# Heavy-chain edits against a helical site on a Lacimicrobium GTP-binding protein

The site on this Lacimicrobium GTP-binding protein poses a mixed chemical problem. Its helices expose leucines and a tyrosine among charged and amide side chains, so an antibody must cover nonpolar surface while still satisfying the polar groups beside it. All structures here are computed, and the effects on binding are estimates that no experiment has checked.

Target sequence: MPLEKHPLQNEFPQHQSRIQQLHASNDNFARLSDKYHQLDKEIFEIEQQKLINDENYLEQLKLRRLQLKDQLYHMLDKDLT

Starting antibody Fv: VH: QVQLVQSGAEVKKPGSSVKVSCKASGGTINLLPISWVRQAPGQGLEWMGWIDRFFDTDNYAQKFQGRVIITADESSNTAYMELNSLKSEDTAVYYCAKIIFFSSPSSPTIRRVALDIWGQGTMVTVSS VL: DIVLTQTPLSLPVSLGDQASISCRSSQSLVDSDGNNFLHWYLQKPGQSPKLLIYKVSNRFSGVPDRFSGSGSGTDFTLKISRVEAEDLGVYFCSQGYTDSEVTFGAGTKLELK

Computed backbone of the complex, before any changes:
């Protein structure tokens, strides 16, 4: 099966324009969003090229991506009010 | 495989400080949460604290707050533990260890922990 | 603080014996999904601790199946079905119920009679 990246915009399709707006206007959101994409890129590269033999490391990176995604979601949800 | 290699043994005088290094390989230090644990001779294990540079969070055991500083440097792929105002009772082997997190489907943001990969240990001796 | 009490503190055995080590927690280690965050470490002589069993009963990578863990809530047990020479050392139980407090039992020394 083809590997794919999980860009923040695809994870929250209902918020695509607001992700761009919040990235420009909120430094903390921008920082966390950039870290999310850094982590997503690392996971993709490991899976694409099989660079690391430690399955626990890859699973832990995916858990951290999920945790960061949830944190970013809460920031998007707060901004809607 | 993720590996953690620590700096060599140190002998220190009371009142001084020590800074122990923990170099990571097989993983990127900014993506690895690192904990520090010590073991006095013939004694059990004592948790000191941890750092997570990715989320910019840290925690210190209450016993060590104010005396311990845990840092990490991305360019050298190394974590550090600095213990200040050393006393003879600080004589111990100091370990770095990688944290693994567990999540629950009902509480995916709550972090439960274990320590899976340990460094080889660094003996710090504090004597006059 | 969550206190972990191990018994016995010293466990003399002959090779081939079954061994059993107990760990009791001052507070429940179970979460709302029924998982318990009690772990076991082995420190062989002259070595760093190594993760042996996590979340009560899950063997870490490379750990032989002669090691098993059981228990729930506050009472936990590590068993070794047939002790080998490489199993000698100090066993620690540990809890990681939160990321802000990690505690260890005092240890159980598994040693030859």
């Amino acid at each position: 099966m083809p590997l794919e990246k999980h860009p923040l915009q695809n994870e929250f399709p209902q918020h695509q324009s607001r992700i761009q707006q919040l990235h420009a206007s909120n430094d903390n959101f921008a920082r966390l969003s950039d870290k999310y994409h850094q982590l997503d890129k690392e996971i993709f590269e490991i899976e694409q090229q099989k660079l690391i033999n430690d399955e626990n490391y890859l699973e832990q990176l995916k858990l951290r991506r999920l945790q960061l995604k949830d944190q970013l979601y809460h920031m998007l949800d707060k901004d809607l009010t | 495989q993720v590996q953690l290699v620590q700096s060599g043994a140190e002998v220190k005088k009371p009142g001084s400080s020590v800074k122990v290094s923990c170099k990571a390989s097989g993983g990127t230090i900014n993506l690895l949460p690192i904990s520090w644990v010590r073991q006095a001779p013939g004694q059990g294990l004592e948790w000191m604290g941890w750092i997570d540079r990715f989320f910019d969070t840290d925690n210190y055991a209450q016993k060590f707050q104010g005396r311990v500083i845990i840092t990490a440097d991305e360019s050298s792929n190394t974590a550090y533990m600095e213990l200040n105002s050393l006393k003879s009772e600080d004589t111990a082997v100091y370990y770095c260890a990688k944290i693994i997190f567990f999540s629950s489907p009902s509480s995916p943001t709550i972090r439960r922990v274990a320590l899976d990969i340990w460094g080889q240990g660094t003996m710090v001796t504090v004597s006059s | 603080d969550i206190v972990l009490t191990q018994t016995p503190l010293s466990l003399p055995v002959s090779l081939g014996d079954q061994a059993s080590i107990s760990c009791r927690s001052s507070q429940s280690l179970v979460d709302s999904d029924g998982n318990n965050f009690l772990h076991w470490y082995l420190q062989k002589p002259g070595q760093s601790p190594k993760l042996l069993i996590y979340k009560v009963s899950n063997r870490f990578s490379g750990v032989p199946d002669r090691f098993s863990g059981s228990g729930s809530g506050t009472d936990f047990t590590l068993k070794i079905s047939r002790v080998e020479a490489e199993d000698l050392g100090v066993y620690f139980c540990s809890q990681g119920y939160t990321d802000s407090e990690v505690t260890f039992g005092a240890g159980t020394k598994l040693e030859l009679k």

HC and LC denote the antibody's heavy and light chains, and numbering is sequential along each chain. Edited residues all belong to HC, and the contact partners named for them belong to the target. The starting design, which is the first running best, engages the site mainly through the three HC CDR loops.

## HC F55→Y

HC F55, in CDR-H2, rests against target R64 and L68. The tyrosine variant is a poorer predicted binder. It yields no reliable pose, so any reason is tentative, but the added hydroxyl may fit badly where the ring meets the target.

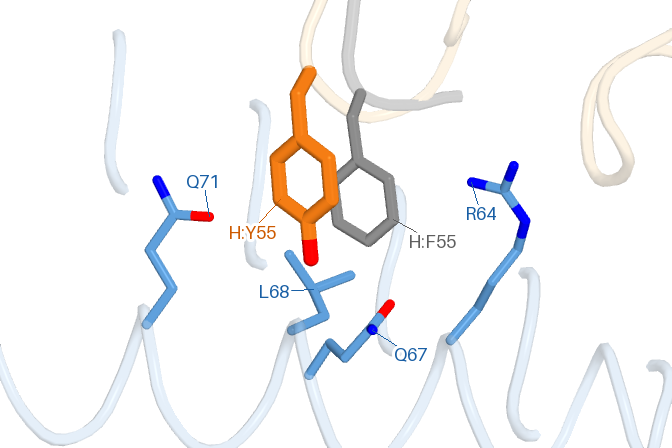
HC F55→Y near target R64, Q67, L68 and Q71, with the old side chain gray, the new one orange and target residues blue. Here and below, any dashes link polar atoms that lie close in one sampled model; only those that persist from model to model count as bonds in the text.

## HC L31→W/P108→N

HC L31, in CDR-H1, lies against target E42 and L61, while HC P108, in CDR-H3, grazes Q67 and D70. The modelled interface improves, and this variant becomes the running best.

HC W31 keeps the leucine's partners and adds Q38 and L39, whereas HC N108 only brushes D70. HC F54 moves its backbone hydrogen bond from K35 to R31, and HC F55 trades R64 for L32 and Q71. Broader coverage by the indole is a plausible cause, although neither edit is tested alone.

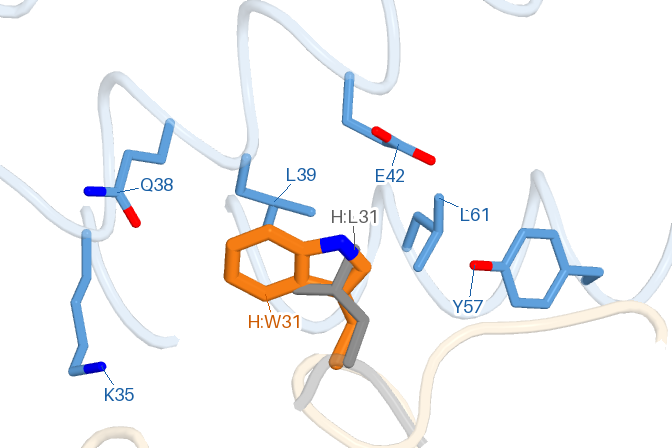
HC L31→W among target K35, Q38, L39, E42, Y57 and L61.

## HC F55→A

The HC F55 ring now contacts target L32, L68 and Q71. With alanine, predicted binding is weaker. The methyl group only skims R64, the pose shifts, and HC I100 leaves Q60. New contacts elsewhere apparently fail to compensate for a side chain too short to reach the ring's partners.

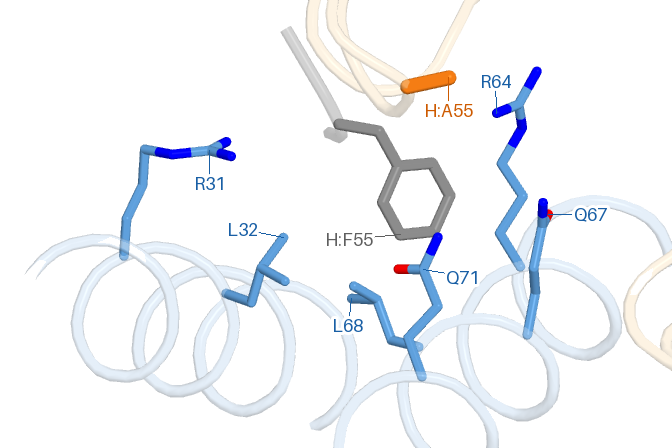
HC F55→A with target L32, R64, L68 and Q71.

## HC S103→K

HC S103, in CDR-H3, makes marginal contact with target L63. Lysine leaves predicted binding essentially unchanged and is not kept. It too only grazes L63, suggesting that its length and charge find little use here.

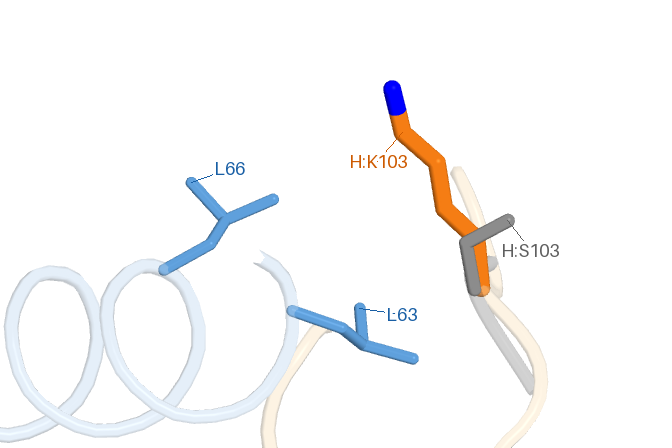
HC S103→K beside target L63 and L66.

## HC T28→V/D52→Y/F55→S

HC T28, in CDR-H1, has a backbone hydrogen bond to target Y57. HC D52, in CDR-H2, forms a salt bridge with R64, and HC F55 covers L32, L68 and Q71. The result is a large predicted loss, with no dependable pose. Removing both a charge pair and a large nonpolar contact could explain it, but the edits cannot be separated.

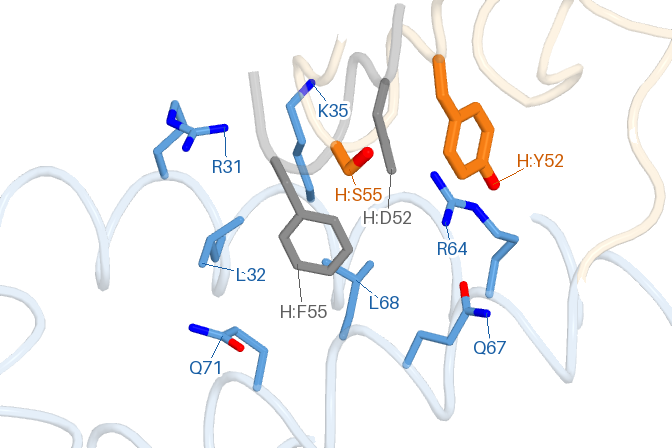
HC F55→S and D52→Y laid onto the earlier design's pose, near target L32, R64, L68 and Q71.

## HC W31→L/N108→P/A114→G

HC W31 spans target Q38, L39, E42 and L61, HC N108 brushes D70, and HC A114, in CDR-H3, has no steady partner. This variant is far inferior by the score and has no well-defined pose. It amounts to the starting design plus a glycine. Since that design does dock, the glycine may loosen CDR-H3, compounding the loss of the indole.

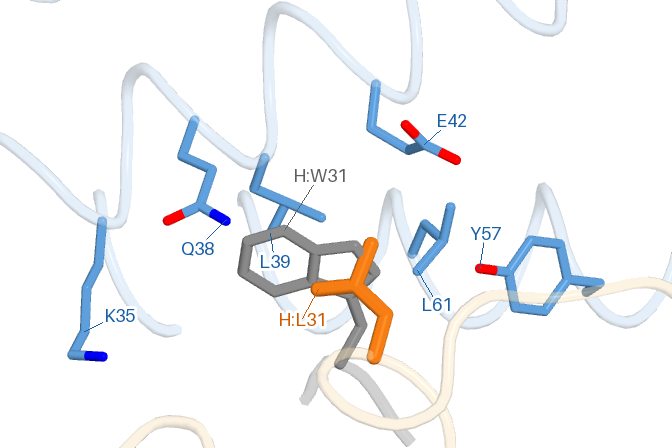
HC W31→L among target Q38, L39, E42 and L61.

## HC F102→L/S103→E

Both CDR-H3 residues sit at the fringe of target L63. The variant is level with the running best, which stays in place. HC L102 has no steady contact, and HC E103 still just reaches L63. Position 103 thus accepts either charge, as expected of a peripheral site.

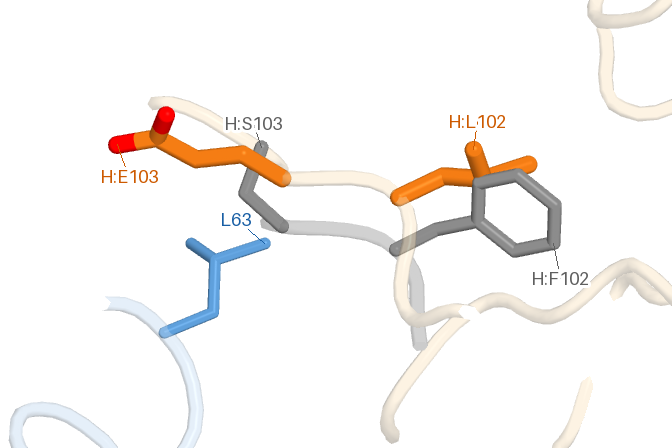
HC F102→L and S103→E beside target L63.

## HC W31→E/F54→D/F55→W

HC W31 covers the patch around target L39 and L61. HC F54, in CDR-H2, contacts L39, R64 and L68 and has a backbone bond to R31, while HC F55 meets L32, L68 and Q71. The modelled interface deteriorates sharply, and no credible pose emerges. Two carboxylates facing leucines, one also near E42, are a likely burden, and the bulkier ring at 55 may add to it.

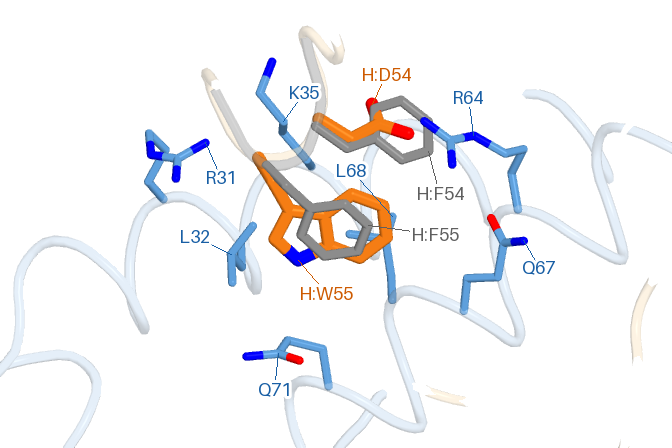
HC F54→D and F55→W laid onto the earlier design's pose, near target R31, L32, R64, L68 and Q71.

## HC F54→Q

Here HC F54, with its contacts to target R31, L39, R64 and L68, is changed alone. Predicted binding holds steady, and the edit is not adopted. Glutamine gives up R31 and L39 but stays against R64 and L68 and hydrogen-bonds to R64. That bond may offset the lost contacts, and an aromatic ring appears unnecessary here.

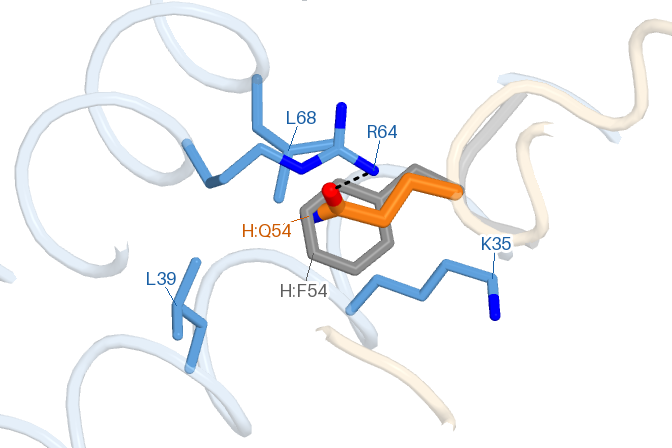
HC F54→Q with target K35, L39, R64 and L68.

## HC L32→R/D56→G

HC L32, in CDR-H1, leans on target Y57, and HC D56, in CDR-H2, pairs with R31. The variant is a much poorer predicted binder, and its placement is uncertain. It loses a salt bridge and adds positive charge toward a site already bearing R31, K35 and R64, either of which could be responsible.

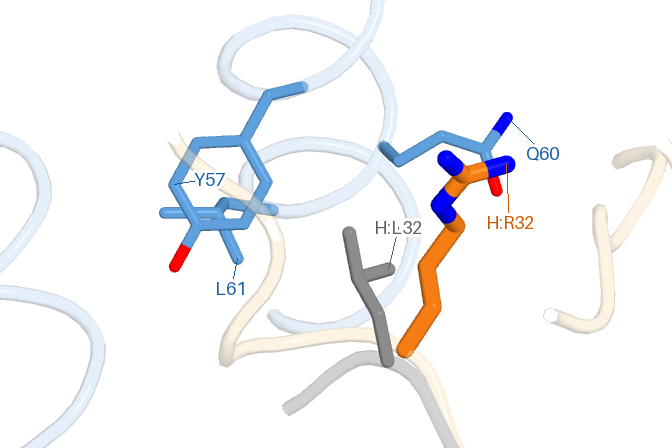
HC L32→R laid onto the earlier design's pose, near target Y57, Q60 and L61.

## HC G27→L

HC G27, in CDR-H1, scarcely reaches target Y57. Leucine brings neither a predicted gain nor a loss and is not carried forward. It does settle against Y57, and neighbouring residues gain contacts, but HC F54 leaves L39 and HC F55 leaves L32. These changes may cancel.

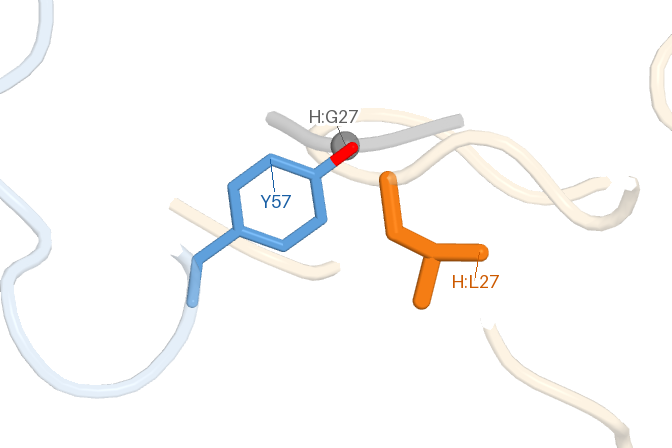
HC G27→L beside target Y57.

## HC T28→D/D52→F

HC T28 bonds through its backbone to target Y57, and HC D52 pairs with R64. Predicted binding is far weaker, with no trustworthy pose. Phenylalanine cannot balance the arginine's charge, which is a probable cause, though the new aspartate near target E42 may also be unfavorable.

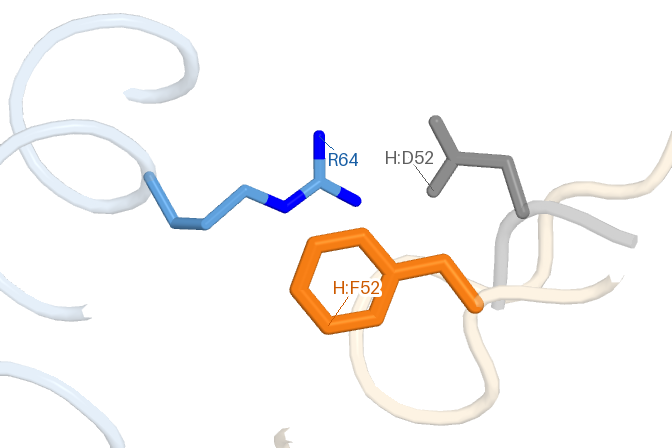
HC D52→F laid onto the earlier design's pose, beside target R64.

## HC F54→L

The HC F54 ring lies against target L39, R64 and L68, with its backbone bonded to R31. Leucine gives a predicted gain and joins the running best.

HC L54 retains R31, R64 and L68 and exchanges L39 for K35. HC W31 also gains contact with K35 and a backbone hydrogen bond to R64. A smaller side chain that is still nonpolar may let both loops seat more closely.

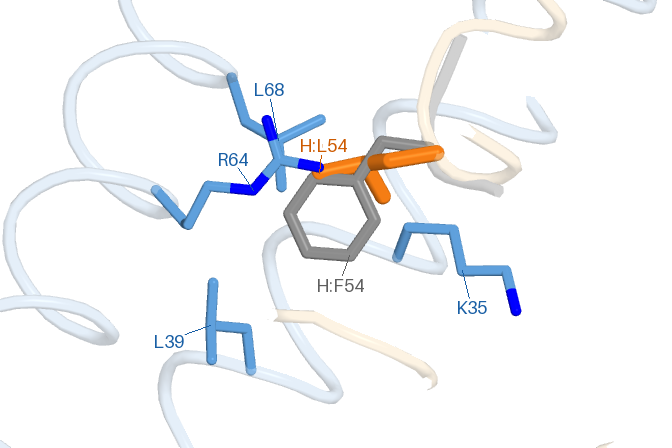
HC F54→L with target K35, L39, R64 and L68.

## HC P33→A/R53→Q/S103→K

HC P33 in CDR-H1, R53 in CDR-H2 and S103 in CDR-H3 only lightly touch target R64, R31 and L63, respectively. The variant is superior by the score, and all three edits are carried forward.

HC A33 still grazes R64, and HC K103 now rests on L63. The backbones of HC Q53 and L54 bond to K35, the latter leaving R31. HC D56 adds a salt bridge to K35 and HC T28 a hydrogen bond to E42, while HC L32 largely withdraws from Y57. Removing an arginine near R31 and K35 plausibly eases repulsion. Lysine alone was neutral earlier, but no edit is isolated in this setting.

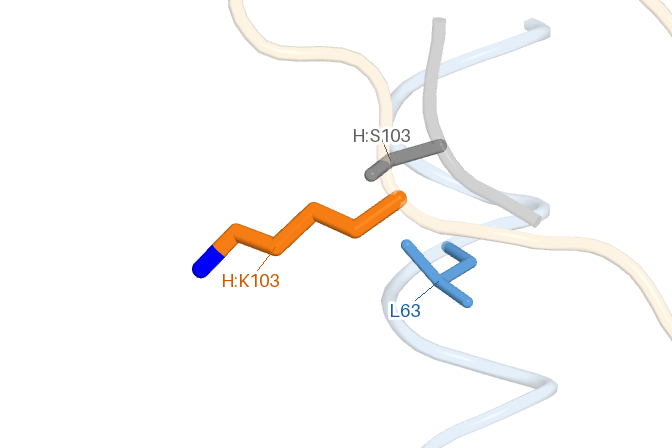
HC S103→K beside target L63.

## HC L54→V/F55→E

HC L54 contacts target R64 and L68 and bonds to K35, while HC F55 now lies across Q67, L68 and Q71. The modelled interface is about as good as before, so the running best stands. Valine preserves the leucine's contacts, and glutamate hydrogen-bonds to Q67. Near this basic surface, a polar bond and a complementary charge may make up for the missing ring.

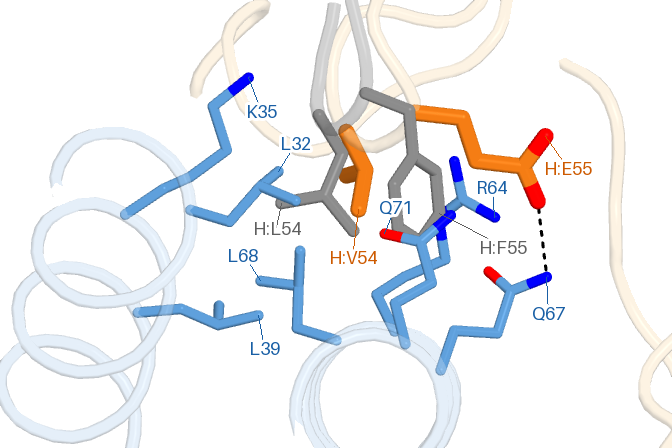
HC L54→V and F55→E with target K35, R64, Q67, L68 and Q71.

## HC L32→N/D52→N/F102→R

HC L32 skims target Y57 and R64, HC D52 pairs with R64, and HC F102 brushes L63. Predicted binding is much weaker, and no convincing pose is found. Asparagine keeps roughly the aspartate's shape without its charge, which points to the salt bridge, although the other two edits may contribute.

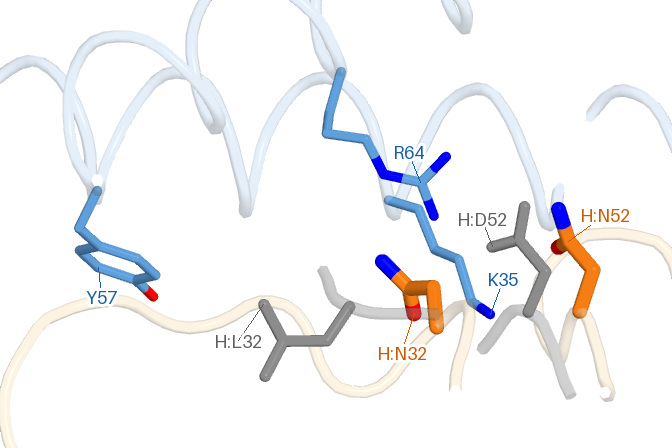
HC L32→N and D52→N laid onto the earlier design's pose, near target K35, Y57 and R64.

## The final design and what the site favors

The best design overall carries HC L31→W/P33→A/R53→Q/F54→L/S103→K/P108→N, with LC unchanged. It is a far better predicted binder than the start, and its interface is modelled with moderate confidence.

Final sequence: VH: QVQLVQSGAEVKKPGSSVKVSCKASGGTINWLAISWVRQAPGQGLEWMGWIDQLFDTDNYAQKFQGRVIITADESSNTAYMELNSLKSEDTAVYYCAKIIFFKSPSSNTIRRVALDIWGQGTMVTVSS VL: DIVLTQTPLSLPVSLGDQASISCRSSQSLVDSDGNNFLHWYLQKPGQSPKLLIYKVSNRFSGVPDRFSGSGSGTDFTLKISRVEAEDLGVYFCSQGYTDSEVTFGAGTKLELK

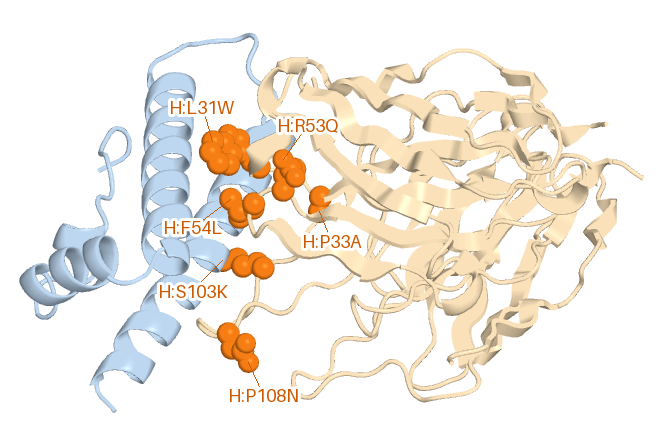
The final complex, with the target pale blue, the binder pale orange and side chains that differ from the start as orange spheres.

The predictions favor tryptophan at HC 31, covering target Q38, L39 and L61 and hydrogen-bonding to E42, though it is never changed alone. At HC 54, a medium aliphatic side chain against R64 and L68 does best. HC 55 seems to need a side chain that engages the surface around Q67, L68 and Q71. Phenylalanine serves, as does glutamate alongside HC V54, whereas alanine and tyrosine fare worse.

The favored designs meet the target's basic residues with acids, HC D52 for R64 and HC D56 for R31 and K35, and the best has a neutral residue at HC 53. Backbone bonds from HC T28 to Y57 and HC F101 to Q60 support this core, while HC 27 and 103 tolerate substitution.

The predictions argue against removing either aspartate, adding positive charge near the basic patch, or replacing both HC 31 and 54 with acids. Each appears only in variants with several edits, but all of those show large predicted losses.